# Tuning a nanobody against an archaeal ArsR regulator

The starting design is a nanobody that sits against a mostly helical surface of an archaeal ArsR family transcriptional regulator.

Target sequence, possibly a single domain: MRDLVSTFGRSPRVLVLDFLLNNSTIDYCKSDIAARTGISRATLELFWNELIKTNIITRTRKIGRAEMYKLNKELPLVQKLMKLTNKKGDKK

Starting nanobody: QVQLQESGGGLVQPGGSLRLSCAASGLTINYSIMSWYRQAPGKERELVATTNGSGSYTQYADSVKGRFTISRDNAKNTVSLQMNSLKPEDTAVYYCNLIKFTDILLKEYWGQGTQVTVSS

In silico complex, binder last:
Amino acid sequence: MRDLVSTFGRSPRVLVLDFLLNNSTIDYCKSDIAARTGISRATLELFWNELIKTNIITRTRKIGRAEMYKLNKELPLVQKLMKLTNKKGDKK
Amino acid sequence: QVQLQESGGGLVQPGGSLRLSCAASGLTINYSIMSWYRQAPGKERELVATTNGSGSYTQYADSVKGRFTISRDNAKNTVSLQMNSLKPEDTAVYYCNLIKFTDILLKEYWGQGTQVTVSS
Repeated sequence: MRDLVSTFGRSPRVLVLDFLLNNSTIDYCKSDIAARTGISRATLELFWNELIKTNIITRTRKIGRAEMYKLNKELPLVQKLMKLTNKKGDKK
Repeated sequence: QVQLQESGGGLVQPGGSLRLSCAASGLTINYSIMSWYRQAPGKERELVATTNGSGSYTQYADSVKGRFTISRDNAKNTVSLQMNSLKPEDTAVYYCNLIKFTDILLKEYWGQGTQVTVSS
């Protein structure tokens, strides 16, 4: 389990990435991501398109009208982040 | 403009010590992951040490564990690497790395590197 908040501080962007890193095996719609992270839909809208443009999340499928997304674990920066925030590393 | 500037490299005899420093400008290092990497000739760049935003968590490569110590000074906007008991295999260019959330999203920055040479 990773804790990006202790590393990067508490902000909506950090909360969303923290959630996605810890829940990377299934996809979610935008509304679920907002609900699970405790941020408003309006707050998520401020950076939603950037998450897509930067390929941090990828669209997986459509269920009814809902577009589903998950963390892009193939992105090199995401892979590096997972490695550097691994709490199973050595302590001082 | 964000810049990372390494210093403290040089030539040292085996068993000696060096202290590398990395000064950041253009952003604060608070709430960032800061790391040292090294690259020896003909080898891939490898992680040496990393520290979280508070300095409460550190991680070291097995080859340097017990000999190197990473530390950060958020007030001075610097990260340092104390290198003790240096060996010829520690010879490499050492790079400072910073990962931080910006107003846009997650960003990574690299310094230009500083040469460390351990030779008799």

Numbering runs sequentially along each chain, without an antibody scheme. Every structure and binding outcome here is computed, and none has been checked by experiment.

The binder's Y31 and I33 in CDR1, and I99, F101 and L106 in CDR3, gather around target F8. Binder I33, L47 and T50 rest against target L84, while binder E108 and K65 form salt bridges with target K80 and D90, respectively. Each variant is built from, and compared with, the best design so far: the incumbent.

## T58->K + I99->V

This pair ranks lower than the start. In CDR2, T58 grazes target D90 and K91, whereas lysine finds no steady partner. The shorter V99 keeps target F8 but trades K80 for L77. The binder also loses its salt bridge to target D90, though its Y37 picks up target K80. Either swap could be responsible.

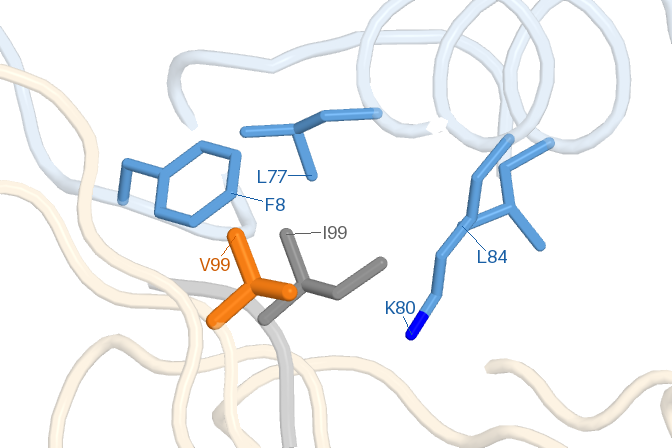
I99->V near target F8, L77, K80 and L84, with the old side chain gray, the new one orange and target residues blue. Each close-up shows one of several predicted models, with close polar atoms joined by dashes; some don't hold up in repeat predictions, and the text doesn't count them.

## G53->S + D103->E

Together, these swaps are predicted to be neutral. S53 in CDR2 adds hydrogen bonds to the target backbone at S6 and T7, and E103 in CDR3 keeps the backbone bond to target R13. Lost contacts with target D90 and T54 may offset the additions. The start remains the incumbent.

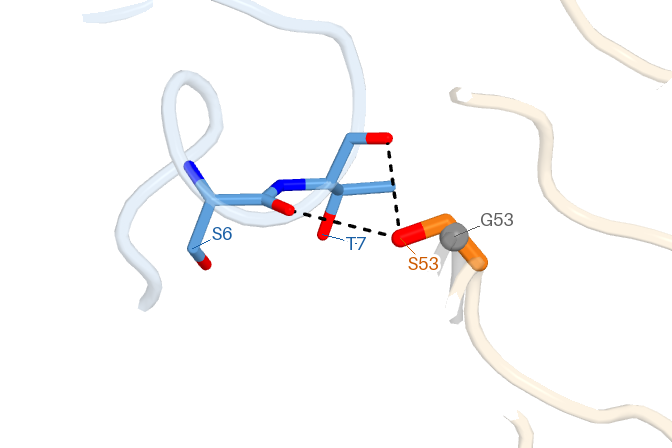
G53->S beside target S6 and T7.

## F101->M

Predicted binding is stronger with methionine. It touches the same target residues as phenylalanine: F8, R13, V14 and L17. Nearby, binder I99 reaches target L77 and binder L106 reaches target L17, although contacts with target D90 and T54 go. A flexible, unbranched chain may let CDR3 settle more comfortably. M101 is carried forward.

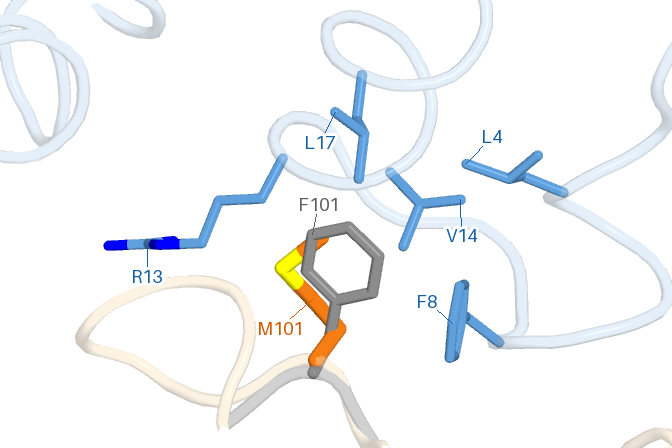
F101->M among target L4, F8, R13, V14 and L17.

## Y57->L + E108->Q

The result is a large predicted loss. In CDR2, Y57 skims target L84, N86 and D90, while leucine contacts target R2 instead. Q108 still hydrogen-bonds to target K80, but gives up the salt bridge and the packing against target L77 and K80. The missing charge is a plausible cause, though the pair does not isolate it.

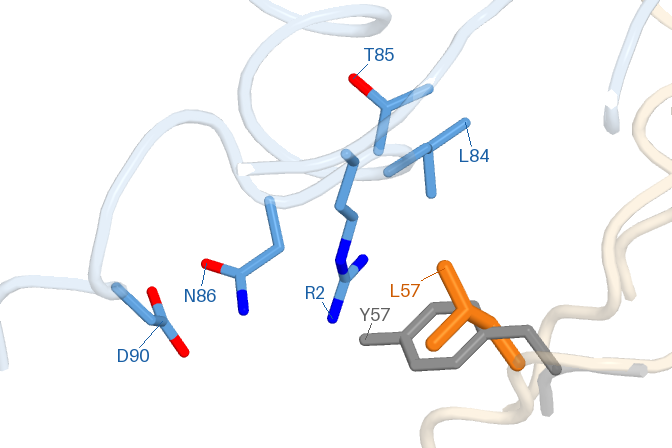
Y57->L with target R2, L84, T85, N86 and D90.

## Y31->S + M101->L

This variant ranks far lower. The small S31 keeps target F8 but loses G9, and L101 retains all of methionine's partners. Binder I99 comes away from target F8, and binder L105 from target E50. Removing the ring, adding a branch, or both may unsettle the packing.

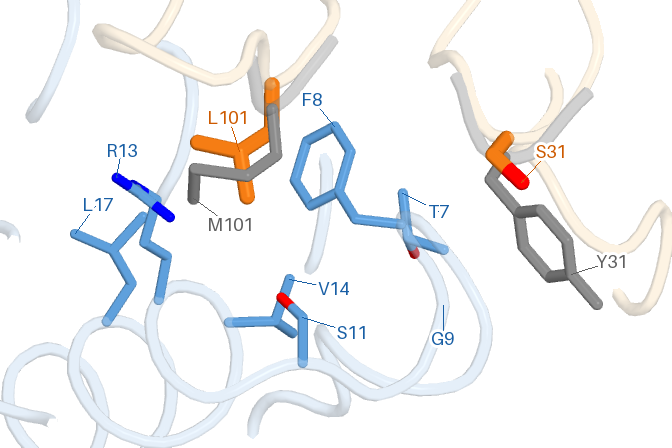
M101->L and Y31->S around target F8, G9, R13, V14 and L17.

## E108->W

Tryptophan is predicted to be strongly deleterious. Glutamate lies against target L77 and pairs with target K80, a charge pairing that a bulky neutral ring cannot supply. The variant yields no reliable pose, so its new contacts are unknown.

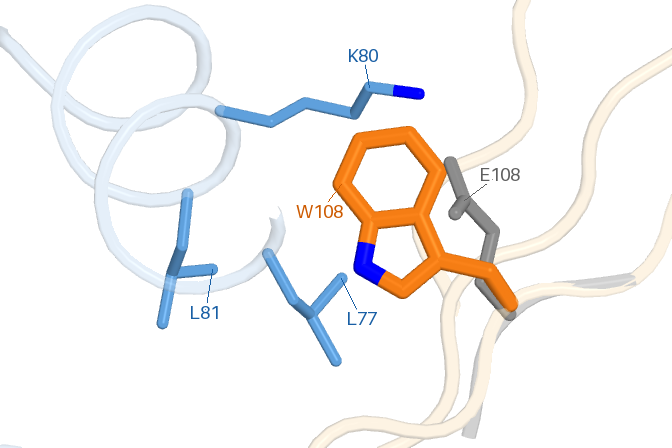
E108->W laid onto the incumbent's pose, near target L77, K80 and L81.

## T50->I + M101->W

Predicted binding is much weaker with these two. In the incumbent, T50 in CDR2 meets target L84, and M101 fits among target F8, R13, V14 and L17. Both swaps add bulk, so crowding is possible, but the complex is too uncertain to show it.

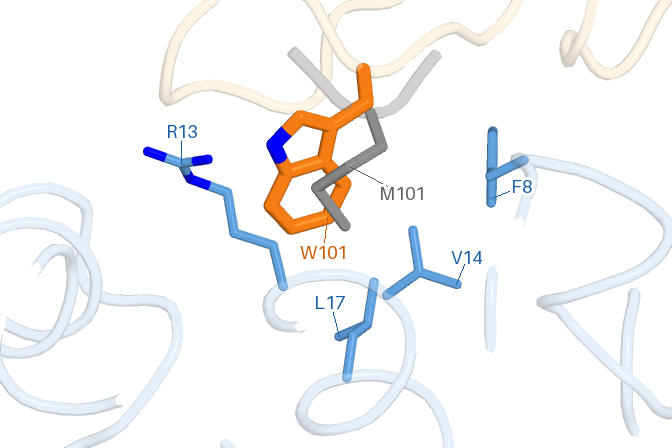
M101->W with target F8, R13, V14 and L17.

## S32->T

The predicted effect of this CDR1 swap is negative. Serine brushes target T7 and F8, threonine only T7, and binder I99 loses target L77. These small changes do not clearly explain the result.

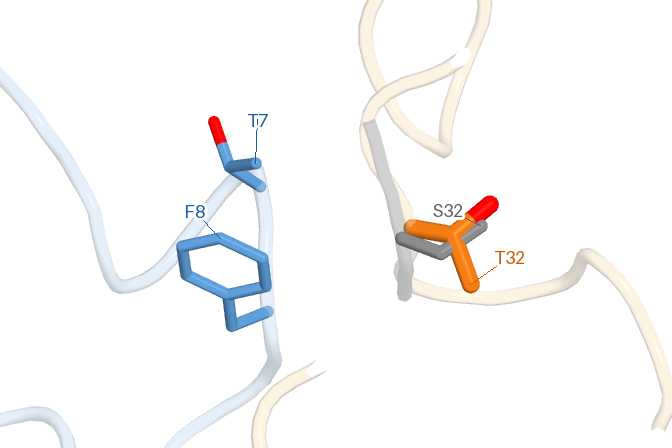
S32->T beside target T7 and F8.

## I99->V + T102->Y

This CDR3 pair brings a large predicted loss. V99 leaves target F8, L77 and K80 for L84, and Y102 loses threonine's faint touch on target R13. Binder M101 also parts from target R13 and V14, suggesting that the loop sits differently. Both variants containing V99 have fallen behind, though neither tests it alone.

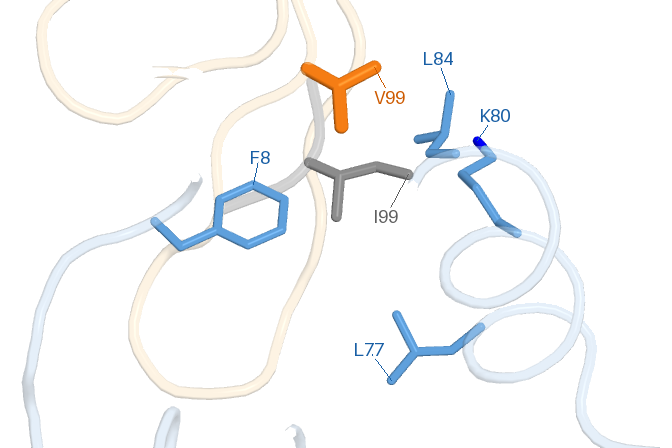
I99->V amid target F8, L77, K80 and L84.

## G53->M

Methionine at this CDR2 position ranks lower. Like glycine, it only grazes target S6 and T7, while binder L106 gains target L81. The long side chain finds no real packing, but the contacts leave the drop unexplained.

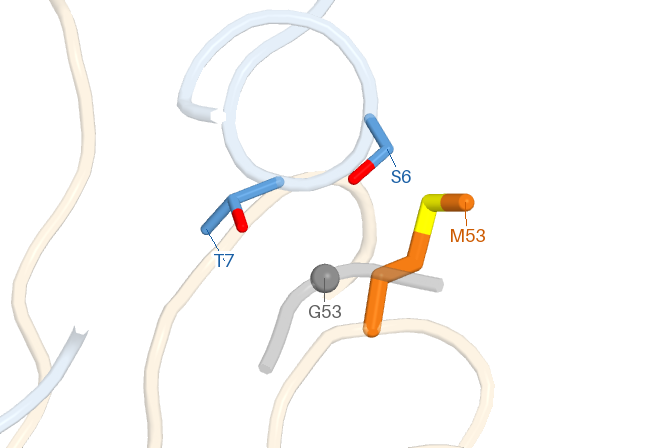
G53->M next to target S6 and T7.

## N52->R + D103->R

The two arginines give a predicted gain. In CDR2, N52 hardly reaches target T7, whereas R52 hydrogen-bonds to it and to the target backbone at L84, and lies along target T7 and T85. Binder T58 adds a backbone-to-backbone bond with target D90. R103 simply keeps the backbone bond to target R13. The contacts point toward position 52, but the credit belongs to the pair, and both swaps join the incumbent.

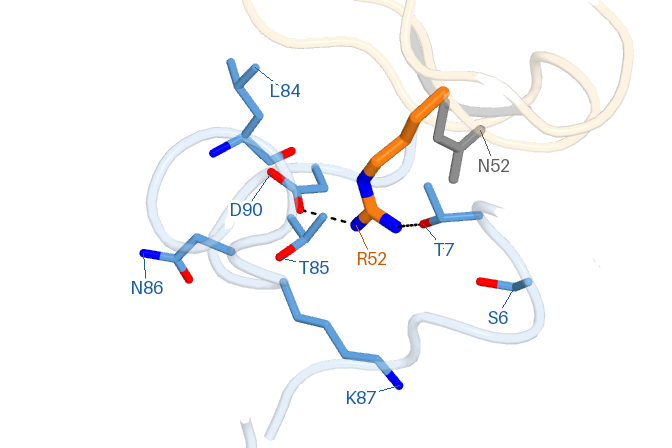
N52->R with target residues including T7, L84, T85 and D90.

## I33->R

Predicted binding is far weaker with arginine here. Isoleucine spans target T7, F8 and L84, linking two hydrophobic landmarks. Burying a charge between them is probably costly, although no dependable pose emerges to confirm this.

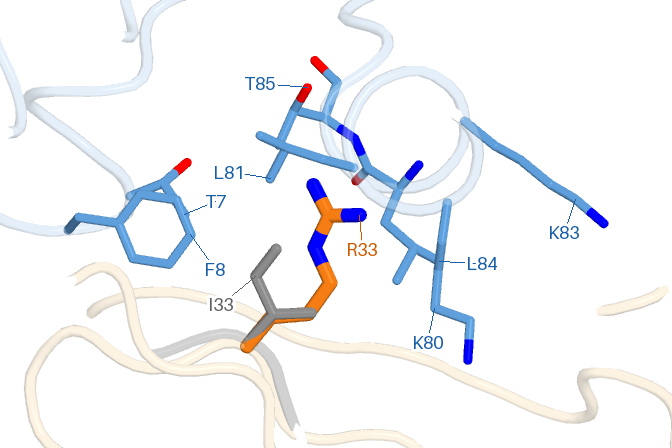
I33->R laid onto the incumbent's pose, near target T7, F8, K80 and L84.

## I99->T

This swap has a strongly negative predicted effect. Isoleucine presses against target F8 and K80, while the smaller, polar threonine merely skims target F8 and L84. Binder L47, T50 and R52 all lose contacts with target L84, and a new salt bridge from binder R103 to target E50 does not compensate. Position 99 appears to need enough hydrophobic bulk.

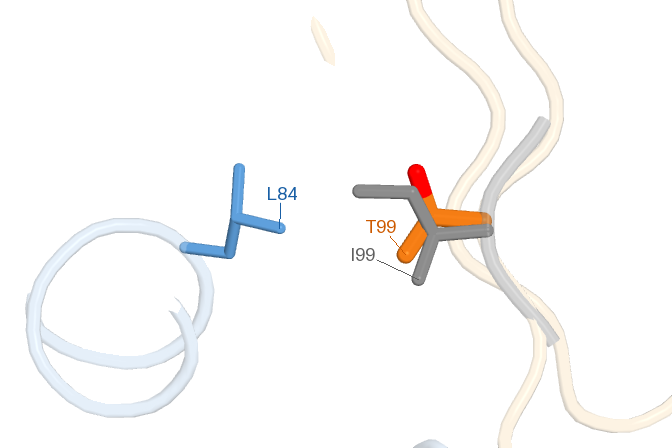
I99->T near target L84, with the old binder laid onto the new pose.

## Y31->T

Threonine is predicted to be deleterious. As with serine earlier, the contact with target F8 survives and the one with G9 disappears. Binder Q59 also loses its bond to the target backbone at L84. Tyrosine's broad ring seems to cover surface that short side chains cannot.

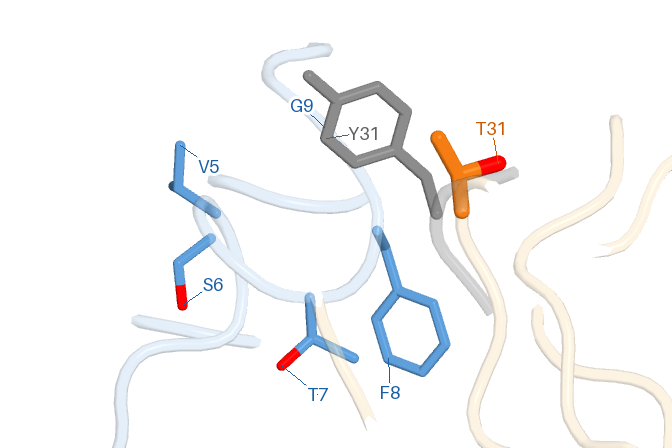
Y31->T along target V5, S6, T7, F8 and G9.

## S35->K + S56->Y

This combination ranks much lower. K35 in CDR1, like serine, scarcely meets target L84, and Y56 in CDR2 loses light contacts with target D90, K91 and K92. The pose shifts, separating binder L47 and T50 from target L84 and breaking the bond from binder R52 to target T7. One or both larger side chains may not fit the earlier arrangement.

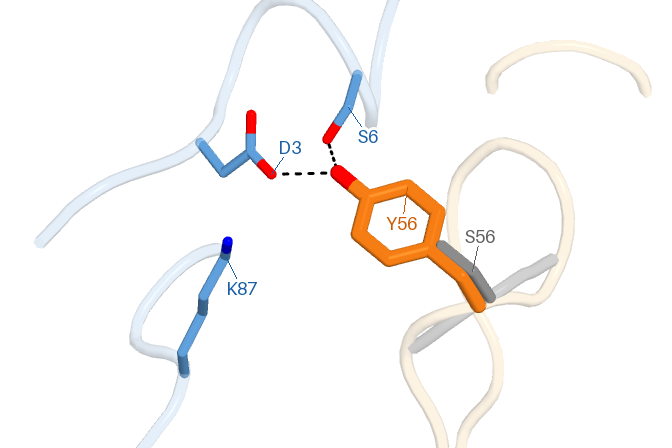
S56->Y with target D3, S6 and K87, the old binder laid onto the new pose.

## R52->Q + R103->N

Predicted binding is essentially unchanged. Q52 preserves the hydrogen bonds to target T7 and the L84 backbone, and N103 keeps the backbone bond to target R13. Packing against target T85 goes, as does binder T58's bond to target D90. This suggests that reach and hydrogen bonding at 52 matter more than positive charge. The incumbent keeps its arginines.

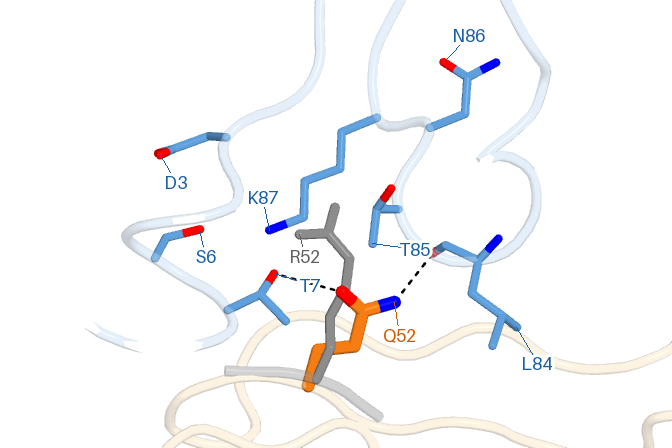
R52->Q with target residues including T7, L84 and T85.

## M101->Y

Tyrosine produces a large predicted loss. It keeps methionine's partners and even adds a hydrogen bond to the target backbone at R13. Elsewhere, binder Y57 gains a bond to target N86, but binder T58, Q59 and L105 lose contacts with target D90, L84 and R13, respectively. The rigid ring may fit only at the expense of the wider interface.

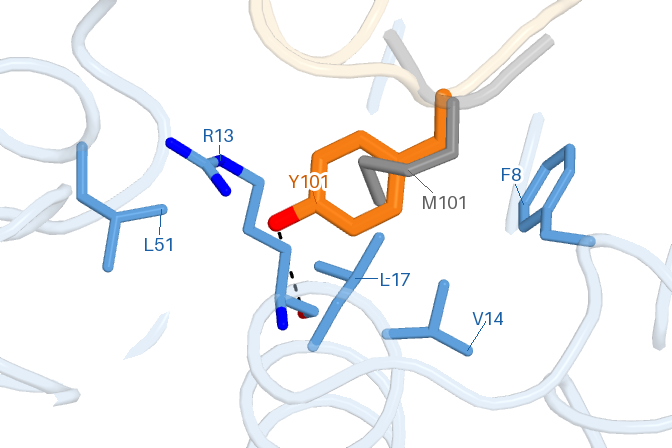
M101->Y among target F8, R13, V14, L17 and L51.

## The final design: N52->R + F101->M + D103->R

The best design carries these three swaps. It ranks far higher than the start, and its predicted interface is confident.

Final nanobody: QVQLQESGGGLVQPGGSLRLSCAASGLTINYSIMSWYRQAPGKERELVATTRGSGSYTQYADSVKGRFTISRDNAKNTVSLQMNSLKPEDTAVYYCNLIKMTRILLKEYWGQGTQVTVSS

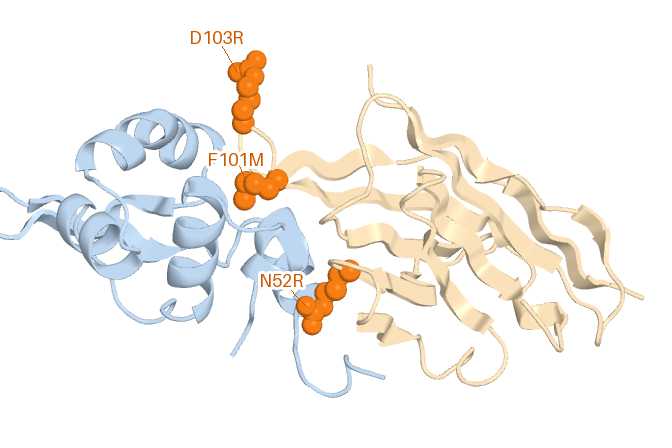
The final complex, with the target pale blue, the binder pale orange and side chains that differ from the start as orange spheres.

## What this target wants from a binder

The predictions favor a closely fitted hydrophobic core, with binder Y31, I33, I99, M101 and L106 around target F8, and binder I33, L47 and T50 against target L84. They prefer tyrosine's ring at 31, isoleucine at 33 and 99, and flexible methionine at 101. Methionine outranks phenylalanine and tyrosine directly, while leucine and tryptophan fare poorly in paired swaps.

Around that core, they favor glutamate at binder 108, facing target K80, and a long hydrogen-bond donor such as arginine or glutamine at binder 52, bridging target T7 and the L84 backbone. Binder 103 bonds through its backbone and appears to accept acidic, basic or neutral polar side chains.

The binder changes they disfavor are charge at 33, smaller side chains at 31 or 99, rings at 101 or 108, and extra bulk at 32. Large side chains at the lightly contacting positions also look risky: methionine at 53, and lysine at 35 combined with tyrosine at 56.